The target is an HTH marR-type domain-containing protein from Opitutae, possibly a single domain of it.

Target sequence: MLGAPNLEDMHVMANSVRRVYNRLKHSTDLLHKDTGVSAPKRTLLMDLNRYGPQAVPALASARFISRQIIQTQVNDLAEMGYVVAKPNPGHKRSSLMSLTASGQTFVEHMIARENVFLQEIGWLPDAGELATCVKVLDAINTHLAASEADSGR

Starting minibinder sequence: SRSDRQFRALLRAAIREARRIQATGRPTAADFRRLLREVERRARRITLTPDKQDGVPVIIWIIKVLERFAARGRPTGKILRLLLAYLRLTLRRY

The predicted pose of the binder on its target:
């Protein structure tokens, strides 16, 4: 039987996640530097591509940042022609941020560069390692969210 | 439109050349330099809309990565497949 996990192992993992996050952000900024789209704006575009149109409060909540910061990012992306506000079928006085056709094309450009970048690194974990990593990270997110709900926060 | 037809022709030419290079089994840096020059030459002759202008730099960037890999004796097969996938995806748009 493998040894039981201890709290030190959890701290080591958490520190590693923070270092990887910072490295990916830096690499993403460099990879897309010629476009004027920073890593935060890249992630906002990817979220809209993956999950569809979303309101600013939802985008802010999902990323744990202020609505004002999200609104600034959305305004910048709208000025670039990548995002537009569309009517919200359930709430006529609110808007859903949506990718334009140009925004969708730009997401395809980013994905193409990112896929080549991943191959350029020259190393990728095997599929089993990646699946386990994702499973553990998803479980941590789920339990943290449940803990926040239980605390009344 | 004329711009769309010209861009599709650029994409088709790039696909054809990339497949020819792939079929050699041993692509060289010179192969990718020739592909790069052909893409650049065709792009200069097209009046590109902003969306097409965004795509050409991506194509050029990937070809330059392929050239570097070939020059250093690194395998190019996976990245060349990614280039072909991107070119085909882009072609369907126009």

Every structure and every change in binding described here comes from prediction, and none has been measured.

## Trial 1: I79L

Adding I79L to the binder should make binding much weaker. In the starting design, our first baseline, I79 sits in helix 4 and packs against the target's V116 and Q119. With leucine there, the complex can no longer be modelled with confidence, so there are no reliable new contacts to compare.

The two residues are hydrophobic isomers, but isoleucine branches at the beta carbon and leucine one carbon farther out. We can infer that this site is sensitive to shape. The baseline keeps I79.

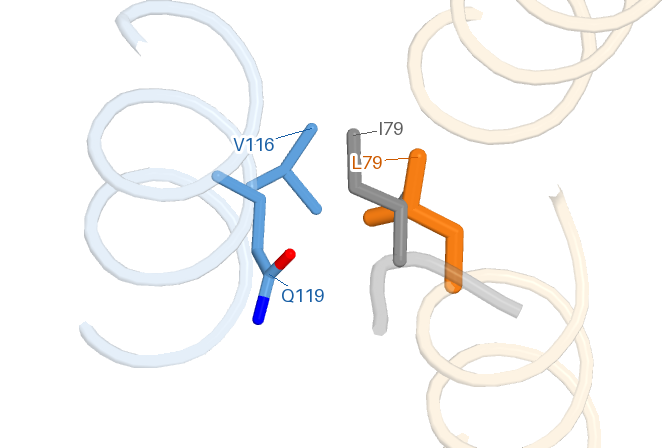
I79L beside target V116 and Q119, with the old side chain in gray, the new one in orange and the target's residues in blue. Here and below, any dashes link polar atoms that lie close in one sampled model; the discussion ignores those that don't recur across predictions.

## Trial 2: W61F

For W61F, the predicted effect on binding is neutral. W61, in the binder's helix 3, lies against target L31, R113 and V116, and phenylalanine reaches the same residues.

Either ring offers a broad nonpolar face to leucine, valine and the hydrocarbon stretch of arginine. The extra area and the NH group of tryptophan seem to add little. With no gain, W61 stays.

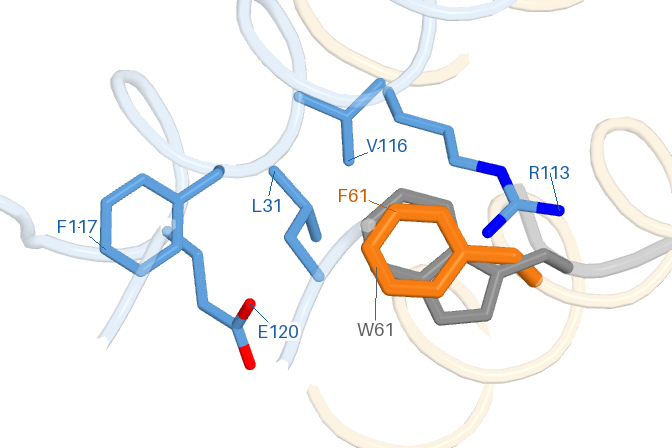
W61F with target L31, R113, V116, F117 and E120.

## Trial 3: L82I

With L82I, predicted binding stays put. Leucine at this helix 4 position rests on the target's N115 and V116, and isoleucine preserves that packing.

Compare trial 1, where exchanging the same isomers is costly in the model. Whether a substitution is conservative depends on its surroundings, and position 82 apparently has room for either branching pattern. The baseline is unchanged.

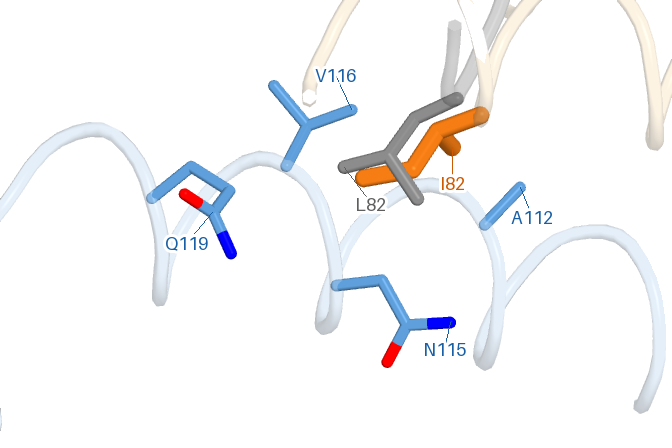
L82I with target A112, N115, V116 and Q119.

## Trial 4: L89M

Introducing L89M should make no real difference to binding. L89 lies farther along the binder's helix 4 and packs against target E108, as does the methionine that replaces it.

Although glutamate ends in a charge, its methylene groups can support a hydrophobic neighbor. A branched chain and a flexible, unbranched one appear to cover that surface equally well. L89 is retained.

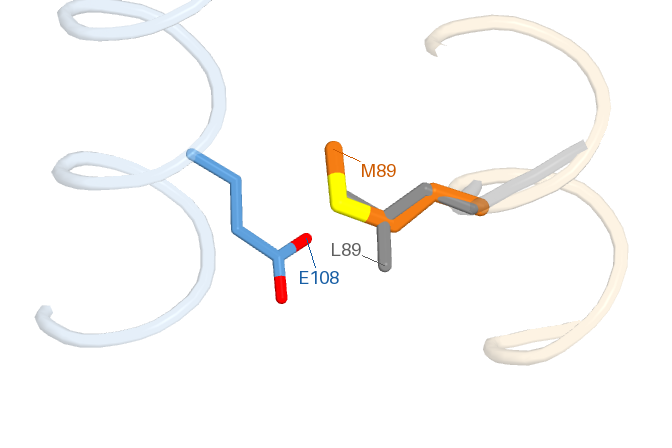
L89M next to target E108.

## Trial 5: L82F

The computed effect of L82F on binding is strongly unfavorable. Whereas the binder's leucine fits against target N115 and V116, the phenylalanine variant yields no trustworthy bound arrangement.

Since isoleucine is tolerated here, the likely difficulty is the size and rigidity of the ring, which may keep helix 4 from settling against the target. L82 remains in the baseline.

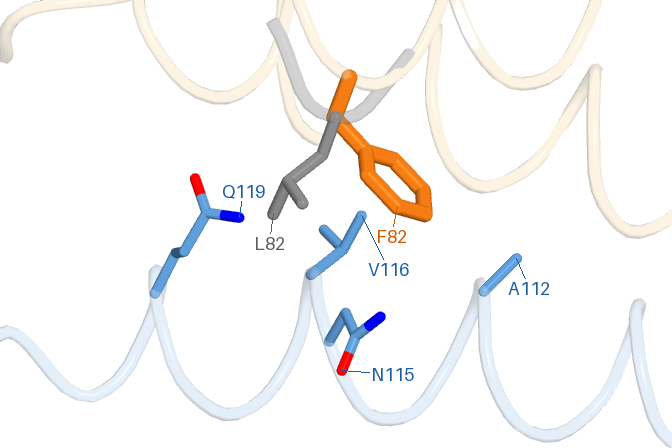
L82F with target A112, N115, V116 and Q119.

## Trial 6: V58I

With V58I, predicted binding goes down. V58, in the binder's helix 3, nestles against target H109 and R113. Once it becomes isoleucine, the placement of the binder is uncertain.

Isoleucine keeps the beta branch of valine and adds just one carbon. A loss from so small an addition suggests there is little spare room, although we have no dependable structure in which to see a clash. V58 stays.

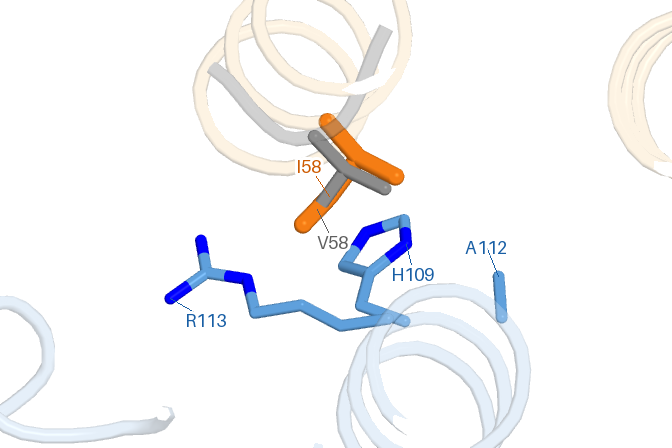
V58I with target H109, A112 and R113.

## Trial 7: V58M

Putting V58M into the binder should weaken binding sharply. Again the valine that packs on target H109 and R113 is replaced, and again no convincing complex emerges.

Methionine is flexible, but it is also longer than valine and lacks its branch. Both replacements at position 58 are larger than the original and both fare worse, which points to a space suited to a compact side chain. The baseline keeps valine.

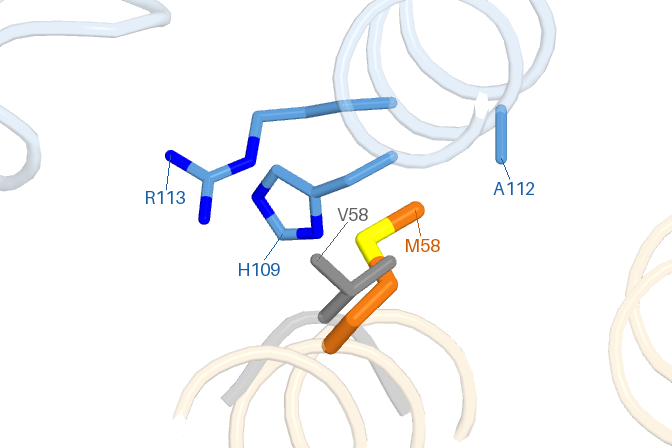
V58M with target H109, A112 and R113.

## Trial 8: Y86F

For Y86F, the predicted effect on binding is favorable. Y86, in the binder's helix 4, packs against target H109 and A112 and forms a hydrogen bond with H109. Phenylalanine keeps the packing and gives up the hydrogen bond.

Why might losing a bond help? A polar group sheds water on entering an interface, and its new partner does not always repay that cost. The ring probably does the useful work here, with the hydroxyl a net burden. Y86F enters the baseline.

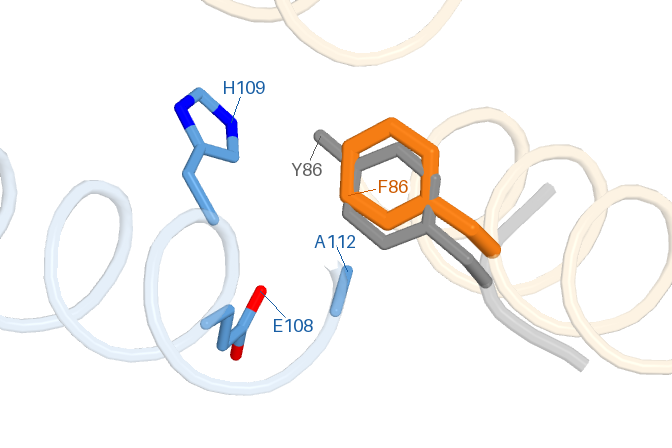
Y86F with target E108, H109 and A112.

## Trial 9: L82F

With L82F, now on the baseline carrying F86, predicted binding drops steeply. The leucine's packing against target N115 and V116 gives way to a complex that cannot be placed reliably.

Binder positions 82 and 86 are about one helical turn apart, so a change at one could affect the other. Yet the result matches trial 5, suggesting that the ring is a poor fit with either neighbor. L82 is kept.

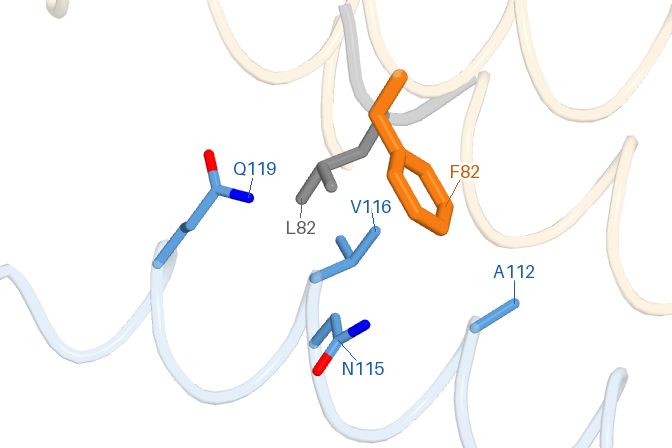
L82F shown with target A112, N115, V116 and Q119.

## Trial 10: Q6E

Adding Q6E should leave binding much as it is. Position 6 belongs to the binder's helix 1, and neither glutamine nor glutamate makes a lasting contact with the target.

The substitution introduces a negative charge with little change in shape. Away from the interface, that charge presumably has no target partner to attract or repel. Q6 stays.

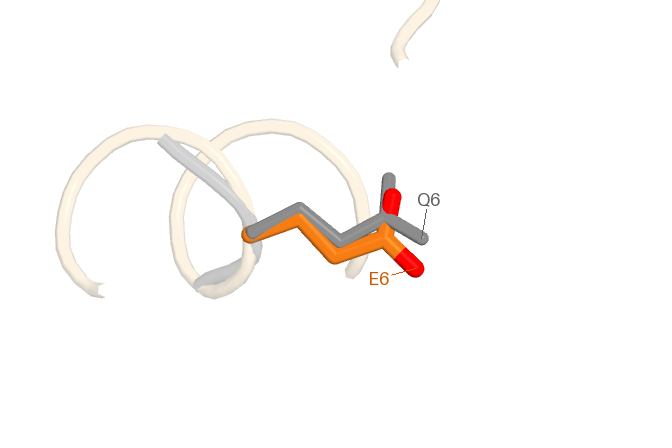
Q6E, with no target residue near enough to be drawn.

## Trial 11: P57F

The modelled effect of P57F on binding is neutral. P57, in the binder's helix 3, only grazes target R113, and the much larger phenylalanine does no more.

Elsewhere, binder D51 gains a hydrogen bond to target S102 and packs against S102 and T105. These additions bring no overall predicted benefit, a reminder that more contacts need not mean a better design. The baseline keeps P57.

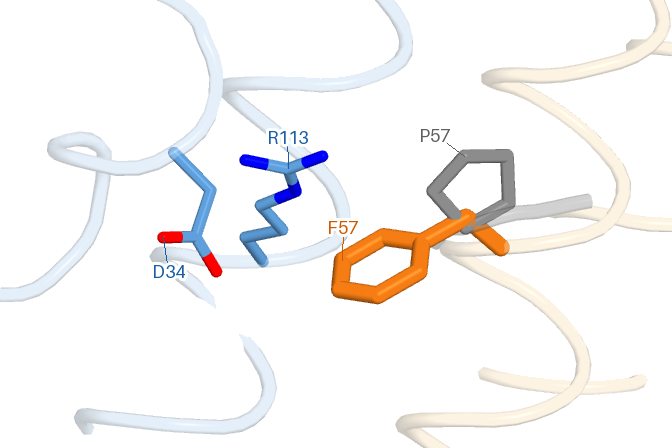
P57F with target D34 and R113.

## Trial 12: P57A

With P57A, predicted binding goes up. Like proline, alanine hardly brushes target R113, so the differences lie elsewhere. Binder D51 gains packing and a hydrogen bond with target S102, and binder D54 now packs on target F106.

Proline restricts the backbone, whereas alanine readily adopts a helix, so this part of helix 3 may seat itself better. However, phenylalanine also removes the proline and brings D51 to S102 without a net gain. The small size of alanine, or the D54 contact with F106, may make the difference. P57A joins Y86F in the baseline.

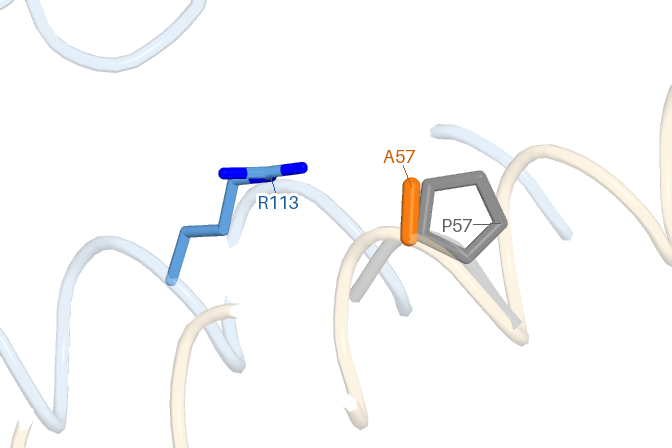
P57A next to target R113.

## Trial 13: F86H

Introducing F86H should make binding far weaker. Histidine retains the phenylalanine's packing on target H109 and A112, reaches target E108 as well, and forms a hydrogen bond with H109. Meanwhile, binder D54 trades its hydrogen bond to H109 for one to the target's Y82, and binder D51 loses its hold on target S102.

Both tyrosine and histidine bond to H109 from position 86, and both fare worse than phenylalanine. A nonpolar ring seems to suit this site, and histidine may also disturb the polar contacts of helix 3. F86 stays.

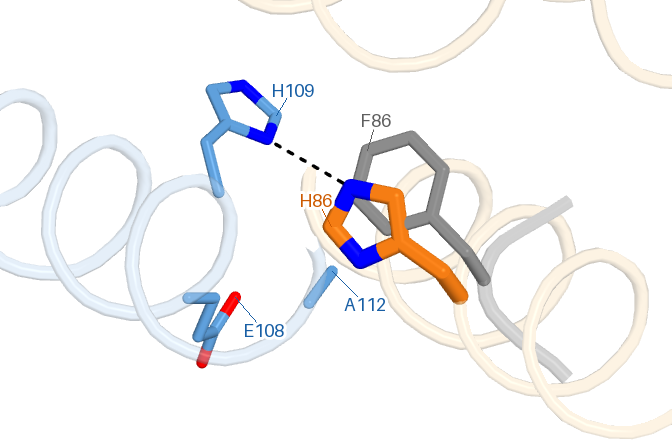
F86H with target E108, H109 and A112.

## Trial 14: D54W

For D54W, the predicted effect on binding is very unfavorable. D54, in the binder's helix 3, packs against target F106 and forms a hydrogen bond with target H109. Tryptophan loses these interactions and lies against target D34 and T35 instead.

The indole is probably too bulky for the aspartate's place, and it lacks a carboxylate to accept the hydrogen bond. Its new packing does not appear to compensate. The baseline keeps D54.

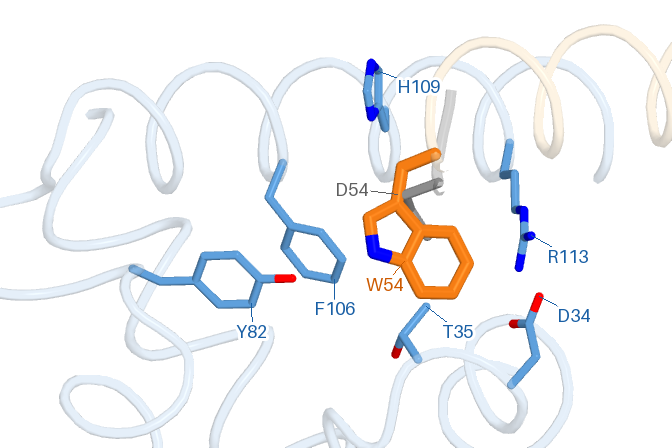
D54W with target D34, T35, Y82, F106, H109 and R113.

## Trial 15: F69R

With F69R, predicted binding improves. F69, in the binder's helix 3, packs against target E120, whereas arginine forms a salt bridge with that glutamate. Binder R74, in the following loop, loses its hydrogen bond to the E120 backbone.

A phenyl ring cannot balance a negative charge, while arginine supplies both the opposite charge and hydrogen bond donors. That better match plausibly outweighs the lost backbone bond. F69R is carried into the baseline.

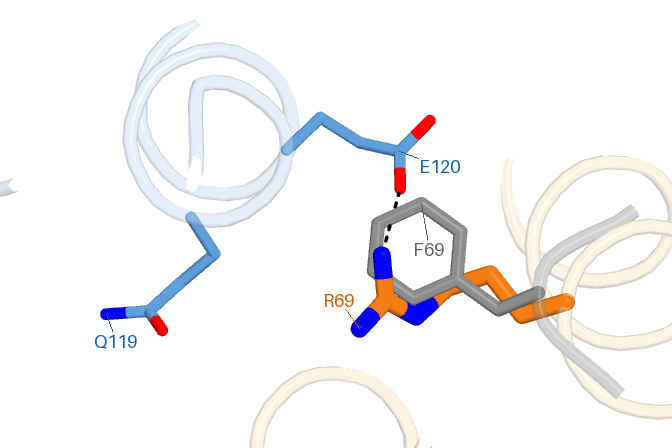
F69R with target Q119 and E120.

## Trial 16: W61F

Adding W61F to the current baseline should make binding no different. As in trial 2, tryptophan and phenylalanine both pack against target L31, R113 and V116.

The substitutions accepted since then have apparently left this site's tolerance for either aromatic residue intact. W61 is retained.

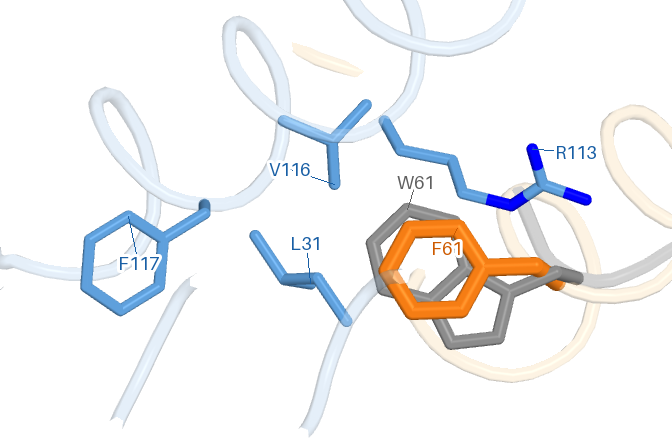
W61F with target L31, R113, V116 and F117.

## The resulting design

The best design carries P57A/F69R/Y86F. It is predicted to bind far better than the starting minibinder, and its interface is modelled with confidence.

Final sequence: SRSDRQFRALLRAAIREARRIQATGRPTAADFRRLLREVERRARRITLTPDKQDGVAVIIWIIKVLERRAARGRPTGKILRLLLAFLRLTLRRY

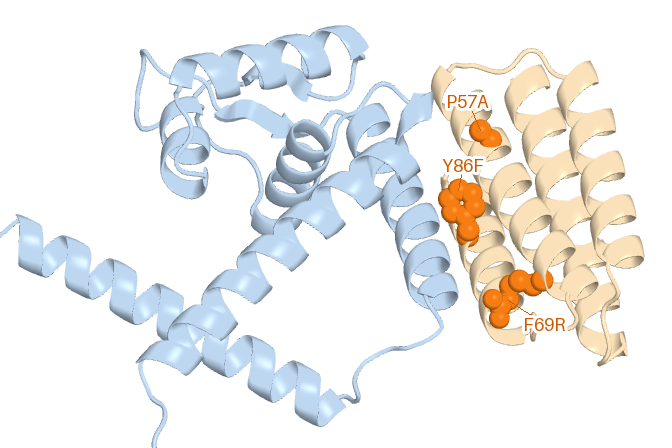
The whole final complex, with the target in pale blue, the binder in pale orange and the side chains that differ from the start as orange spheres.

## What the predictions favor

The predictions favor binder helices 3 and 4 lying against the target's helical surface from S102 to E120, with a closely fitted hydrophobic center. Binder W61, I62, V65, I79 and L82 gather around target V116, while V58 meets H109 and R113. The preferred side chains are compact valine at 58, isoleucine at 79, leucine or isoleucine at 82, and nonpolar phenylalanine at 86, against target H109 and A112. Position 61 accepts tryptophan or phenylalanine, and 89 accepts leucine or methionine. Alanine does best at 57, probably indirectly.

Around this center, the models favor matched polar groups. Binder R69 pairs with target E120, and D54 forms a hydrogen bond with H109 and a salt bridge with R113. Binder D51 bonds to target S102, and R93 engages T105 and E108, though neither position is tested by substitution.

The predictions argue against larger side chains at 58, leucine at 79, phenylalanine at 82, a polar ring at 86 and tryptophan in place of D54.